A binder for this site on NusA, a probable transcription termination protein, has to satisfy a surface where leucine and methionine side chains lie among charged groups and exposed backbone. The chemical problem is to cover the greasy parts without depriving the polar ones of partners.

Target sequence: MKIRLDTEALKKINLFQTITGSDILDMIDTDDQIFFVVTEGDYGLAVGKDGVKIKKAEKIFKKRIKIIEASKDLETFIKNMIPEVKEIIVKDKKIRIKIDIKDRPRVIGKSGKNIKVMKQLLERMFEINDIKIL

Starting minibinder: MENLSPKEARREIRKLLRKYRKMPYFRLLVRAYRELKKKVNPTKLFAIIVEEYRPKDPKKRKEFRIAFRALQELVLLDLMLEEAEAAE

Backbone model:
Amino acid sequence: MKIRLDTEALKKINLFQTITGSDILDMIDTDDQIFFVVTEGDYGLAVGKDGVKIKKAEKIFKKRIKIIEASKDLETFIKNMIPEVKEIIVKDKKIRIKIDIKDRPRVIGKSGKNIKVMKQLLERMFEINDIKIL
Amino acid sequence: MENLSPKEARREIRKLLRKYRKMPYFRLLVRAYRELKKKVNPTKLFAIIVEEYRPKDPKKRKEFRIAFRALQELVLLDLMLEEAEAAE
């Protein structure tokens, strides 16, 4: 059974929800970060005032945590994942994302780790797999 | 609830279903979950449920959240049962 959420992921979702009060829809756990997709409207709950909740969660999980707010709108979701985006070009199921060259290393991440997670989330949430960063 | 046998997992599922049987939204969410899991295991299960069933009325969202958390616990127990049965 490989629906992308296994028992360990669900336990981590439950723990994060307990810490923050936010409702979590999905997560991806990598070797250096945990990505949580939060229900629309719950971003502030997940972060907490002055980041208190997310900092507490990072201490408990012993990993950096990134929160991505869910959206039904594709472009809004991409902007939630990648605040640095300057332009999004969507044609059919092909997405091209324009980012200033100074921001590309941070967005892509070491060995492409960040962009790999972002592609997985876009595939899960919108069934899109043809994505390039310009 | 770690390392449950199939019998233990089924008992916990029955307890959960009984605990929340009168909770607003819970029966609806469980029915929706069971229908969704019959289709090619969707990779965005919780997102679909929230998109389709979360009330627009903020006052009702508190009850929905309780039911949603109970559903997430049911999904966890279902996966633990599947793992336990596969190990036998």

All structures and effects on binding described here come from prediction, and none from laboratory measurement.

In the starting design, the first baseline, helix 3 lays F46 against the target's L5, L10 and L25. Helix 4 brings R65, R69 and Q72 to the target's polar stretch around Q17 and D23, and L76 to its T7, L10 and K11.

In this model, combining A47K, E73Q and E83Q appears to leave the binder better at binding the target. On helix 3, where alanine only grazed the target, K47 lies against target M125 and hydrogen-bonds to its backbone. On helix 4, Q73 brushes target N14, and Q83 gives up a hydrogen bond to target T7. The lysine's reach may help, as may shedding negative charge, but neither is tested separately. This mutant becomes the baseline.

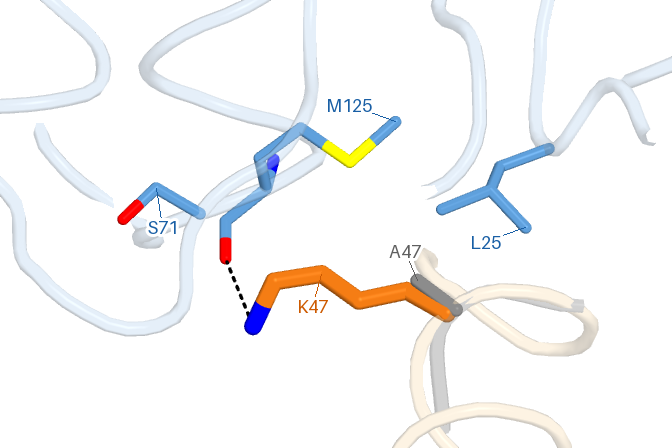
A47K beside target L25, S71 and M125, with the old side chain gray, the new one orange and target residues blue. Throughout, dashed lines are the polar contacts of just the one model drawn; the text goes by what most predictions agree on, which may be fewer bonds.

In simulations, the mutant with K39Y, R69G and L79Y binds far less favorably than the baseline. Glycine removes the arginine's salt bridge to target D23, its hydrogen bond to the target's S22 backbone and most of its contact with target Q17. Y79 gains a hydrogen bond to target R4, while position 39 on helix 2 stays out of contact. Stripping position 69 is a plausible cause, especially as glycine tends to weaken helices.

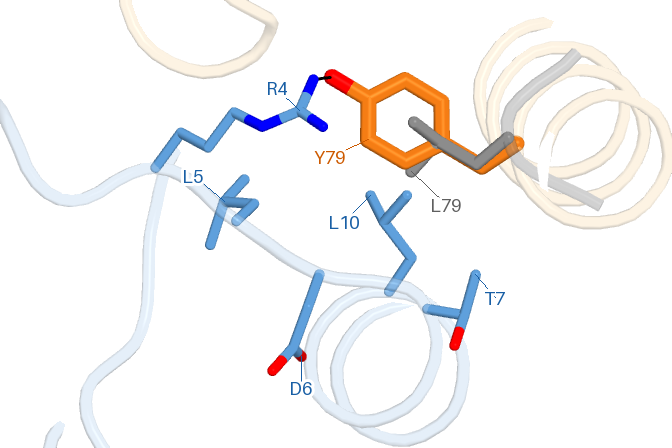
L79Y with target R4, L5, D6, T7 and L10.

Introduced together, R54T, R69K and L79N give a predicted affinity that is severely compromised. K69 keeps the salt bridge to target D23 but misses the backbone bond. In the binder's loop, T54 abandons the arginine's contacts with target T39, E40 and D42, and N79 trades packing for hydrogen bonds to target R4 and L5. Any of these changes could contribute.

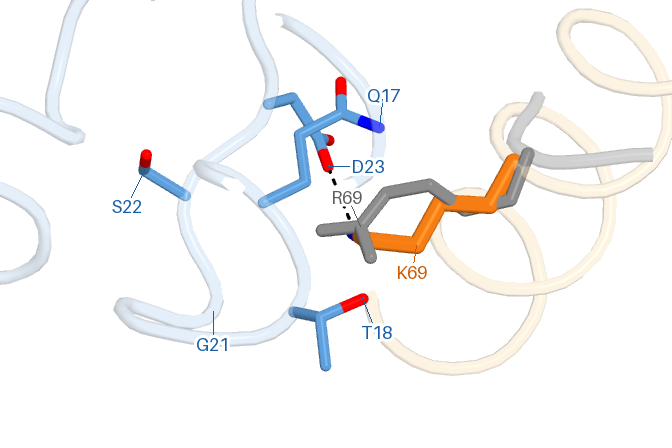
R69K with target Q17, T18, G21, S22 and D23.

The short version for R69N alone: likely much worse binding. Asparagine hydrogen-bonds to target Q17 but no longer packs against it or reaches target S22 and D23. A short polar side chain apparently offers too little in return for what arginine supplied.

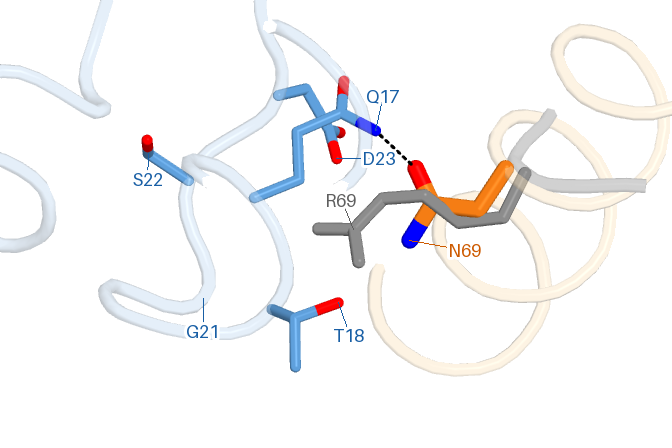
R69N with target Q17, T18, G21, S22 and D23.

K37R appears to leave the modelled binder no better or worse at binding. Neither side chain at this helix 2 position makes lasting contact with the target, and the charge is preserved. The baseline keeps lysine.

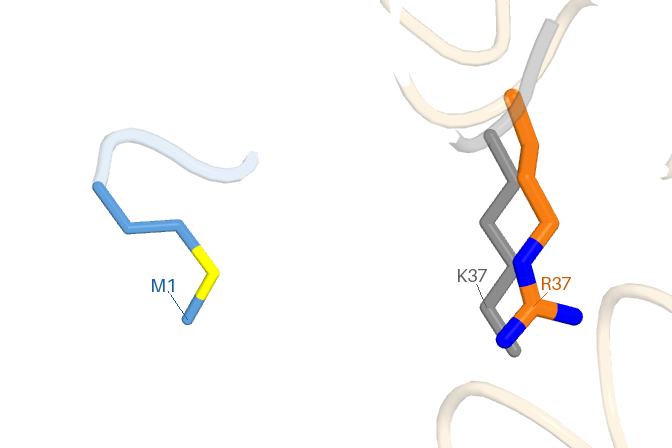
K37R with target M1.

The simulated mutant carrying F46W, K47F and R69Q binds much less favorably than the baseline. W46 holds target L10 and L25 but loses L5. F47 spreads over target L25, D26, V37 and M125 at the cost of the lysine's backbone bond, and Q69 reaches target D23 with a hydrogen bond in place of a salt bridge. The added aromatic surface does not rescue the combination, whose changes cannot be judged individually.

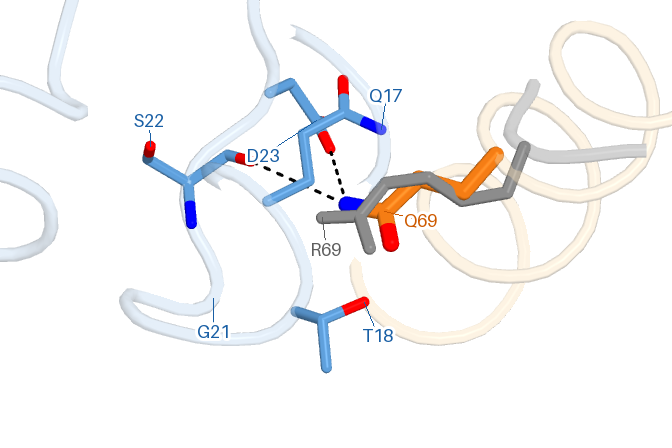
R69Q with target Q17, T18, G21, S22 and D23.

With P42F, the computed affinity is conserved. Proline on helix 3 grazes target K2, and the larger ring merely skims target R4 and L5, so it probably buries little. The change is not kept.

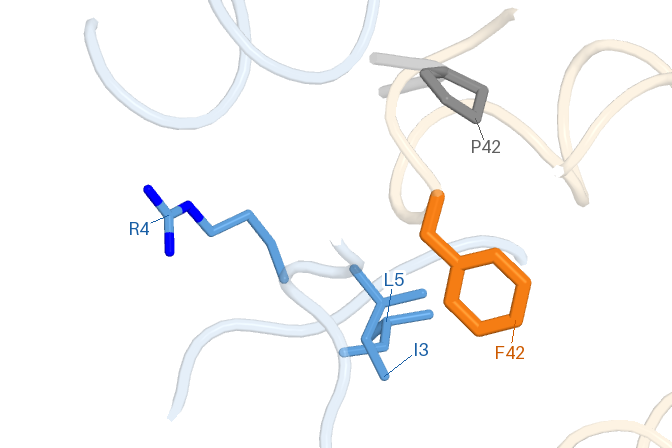
P42F with target I3, R4 and L5, the old binder laid onto the new pose.

For P42A, F46H and F68L together, the forecast is much worse binding. The binder shifts: A42 meets target L10, while H46 leaves target L5 and L25, packs against L10 and I13, and bonds to the target's I24 backbone. L68 retains little of the phenylalanine's contact with target D23, and binder Q72 loses its own bond to that I24 backbone. Replacing both phenylalanines may remove the shape that seats the helices.

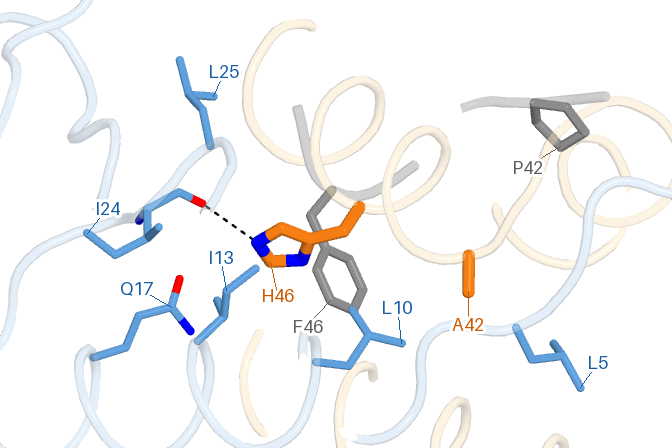
F46H and P42A with target L5, L10, I13, Q17, I24 and L25, the old binder laid onto the new pose.

In this model, M1L makes no appreciable difference to binding. Either side chain at the binder's tip only brushes target K11, leaving little to gain or lose. Methionine stays.

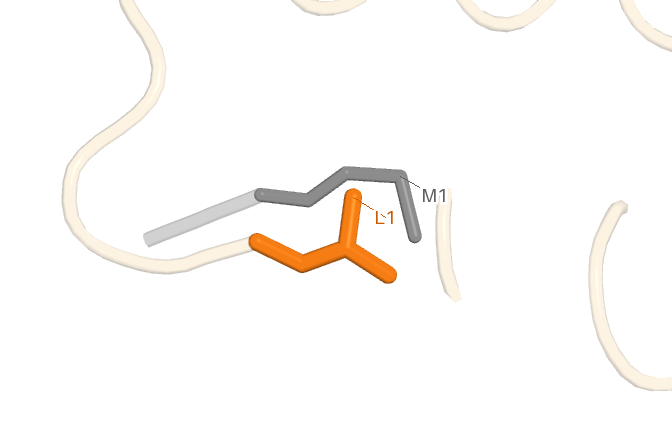
M1L, with no target residue close enough to be drawn.

In simulations, the V50I, E51R and R69E mutant binds far less favorably than the baseline. No reliable arrangement of the complex emerges, so the new contacts are unknown. The original residues met target L25, K72 and D23, respectively. The charge reversals would put like charges together at K72 and D23, a reasonable but untested explanation.

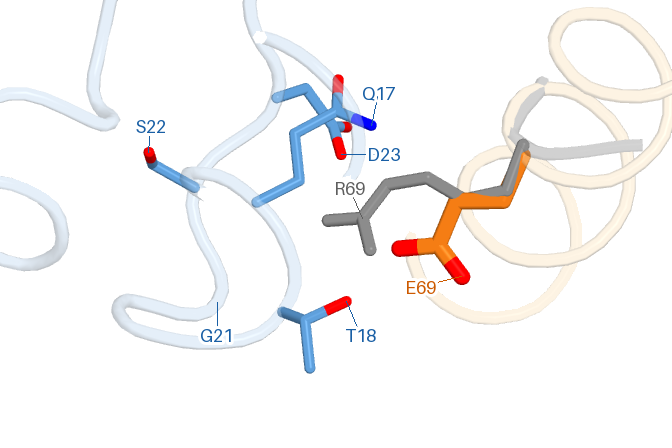
R69E with target Q17, T18, G21, S22 and D23, the mutant laid onto the earlier design's pose.

Combining R54V, R65Q and E82M sharply lowers the predicted affinity. The binder moves, and V54 loses touch with the target. Q65 hydrogen-bonds to target G21 and D23, while position 82 makes no steady contact either way. Both arginines had formed salt bridges to target D42, and R65 also to D23, so these acids may now be short of counter-charge.

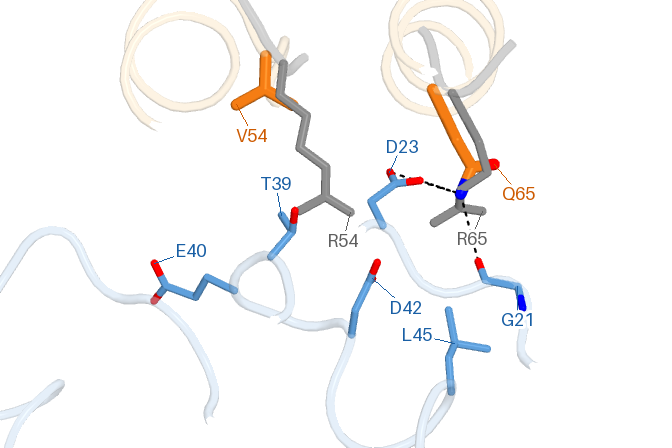
R65Q and R54V with target G21, D23, T39, E40, D42 and L45.

The short version for K37N, K44L and R69Y: likely much weaker binding. The model cannot place this mutant with confidence. Position 37 had no steady partner, but K44 paired with target E127 and R69 with target D23. Uncharged replacements cannot keep those salt bridges, although the cause remains uncertain.

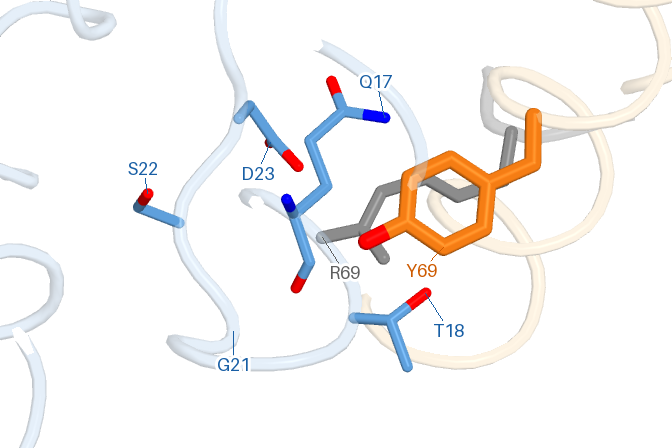
R69Y with target Q17, T18, G21, S22 and D23.

A32K appears to leave the modelled binder better at binding the target. Position 32, on helix 2, has no steady target contact before or after. Elsewhere, binder T43 gains a hydrogen bond to target D26 and contact with M125, and binder K47 settles against target F126, while binder R54 stops packing on target T39. The effect seems indirect, and the contacts do not reveal how it arises. This mutant becomes the baseline.

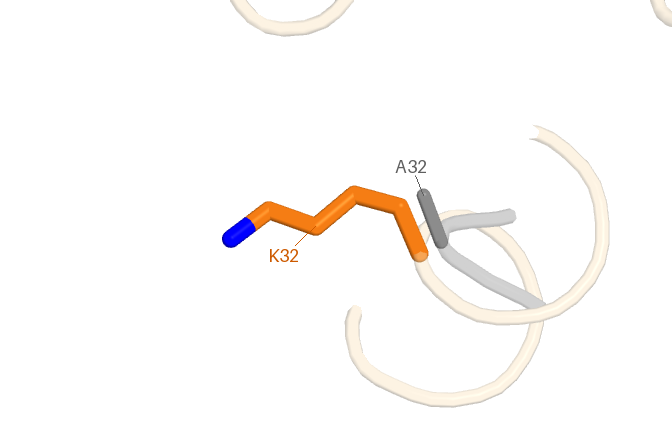
A32K, with no target residue close enough to be drawn.

The simulated R69L mutant binds about as favorably as this new baseline. Leucine still packs against target Q17, but loses the salt bridge to target D23 and the bonds to the target's G21 and S22 backbone. Binder R54 now pairs with D23. That substitute, with leucine's packing and good fit in a helix, may explain why it is tolerated where asparagine was costly, though the baselines differ. Arginine is retained.

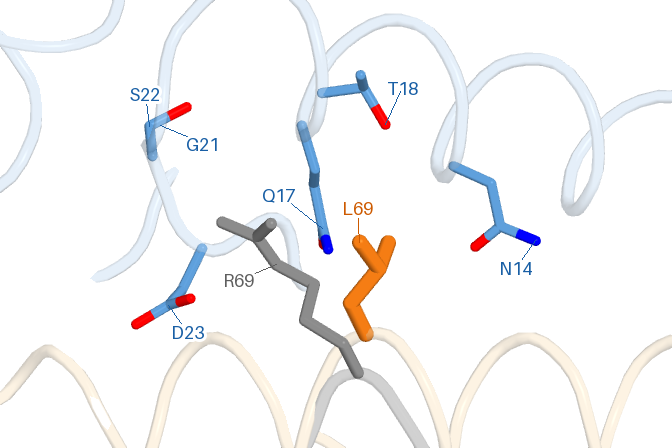
R69L with target N14, Q17, T18, G21, S22 and D23.

Introduced into the binder, F46Y gives a predicted affinity that is compromised. Tyrosine keeps target L10 and L25 but loses L5, as the tryptophan did. Its hydroxyl probably suits this cluster of leucines poorly, and phenylalanine stays.

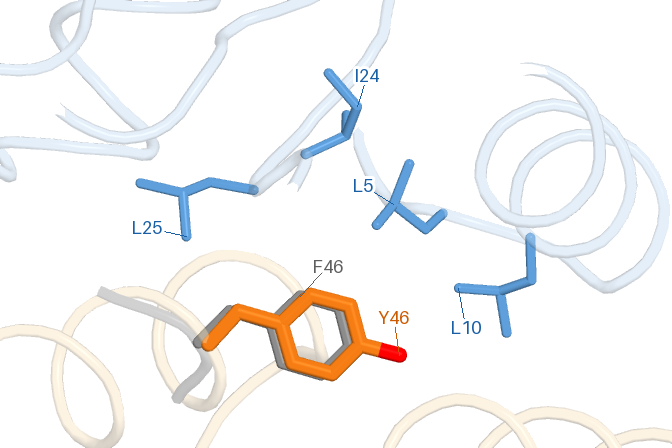
F46Y with target L5, L10, I24 and L25.

For Q72L, the expectation is worse binding. Leucine packs against target I13 and N14 but cannot reproduce the glutamine's hydrogen bonds to target Q17 and the I24 backbone. The new packing apparently fails to repay the loss of those polar partners, and the change is dropped.

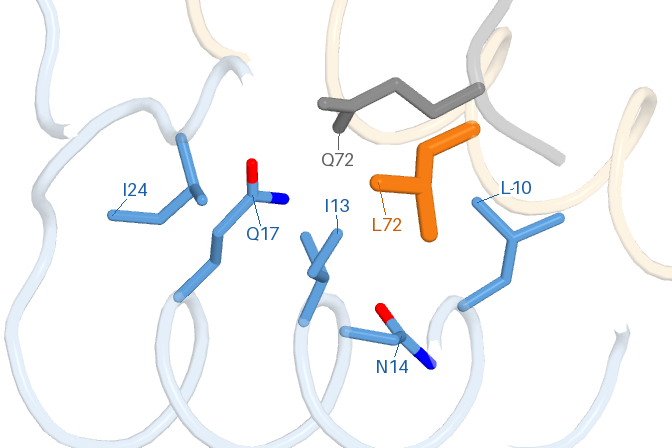
Q72L with target L10, I13, N14, Q17 and I24.

The best design overall carries A32K, A47K, E73Q and E83Q. It has a confidently modelled interface and is predicted to bind far better than the start.

Final sequence: MENLSPKEARREIRKLLRKYRKMPYFRLLVRKYRELKKKVNPTKLFKIIVEEYRPKDPKKRKEFRIAFRALQQLVLLDLMLEQAEAAE

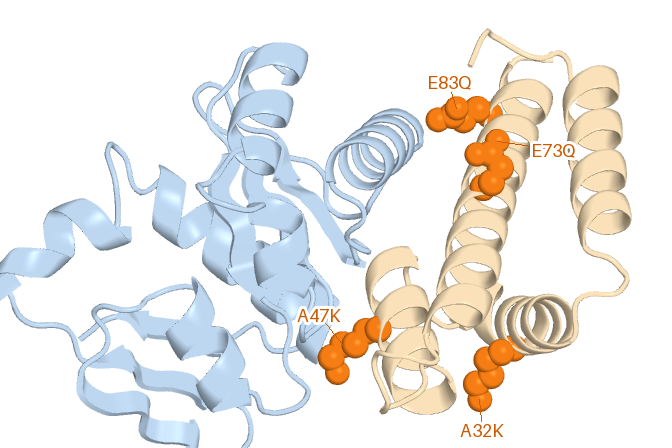
The whole final complex, with the target pale blue, the binder pale orange and side chains that differ from the start as orange spheres.

The predictions favor a binder with phenylalanine at 46 against the target's L5, L10 and L25, and glutamine at 72 bonding to the target's Q17 and I24 backbone. Position 69 does well with arginine and tolerates leucine, both of which pack against target Q17. Evidence from combined changes also supports R54 and R65 near the target's acidic D23 and D42, F68 against D23, and K47 beside target M125. Binder T43 and L76 contribute contacts but are never varied. Lysine at 32 helps without touching the target, while the single changes at 1, 37 and 42 achieve little. The model argues against tyrosine at 46, asparagine at 69 and leucine at 72, and more tentatively against reversing or removing several interface charges at once.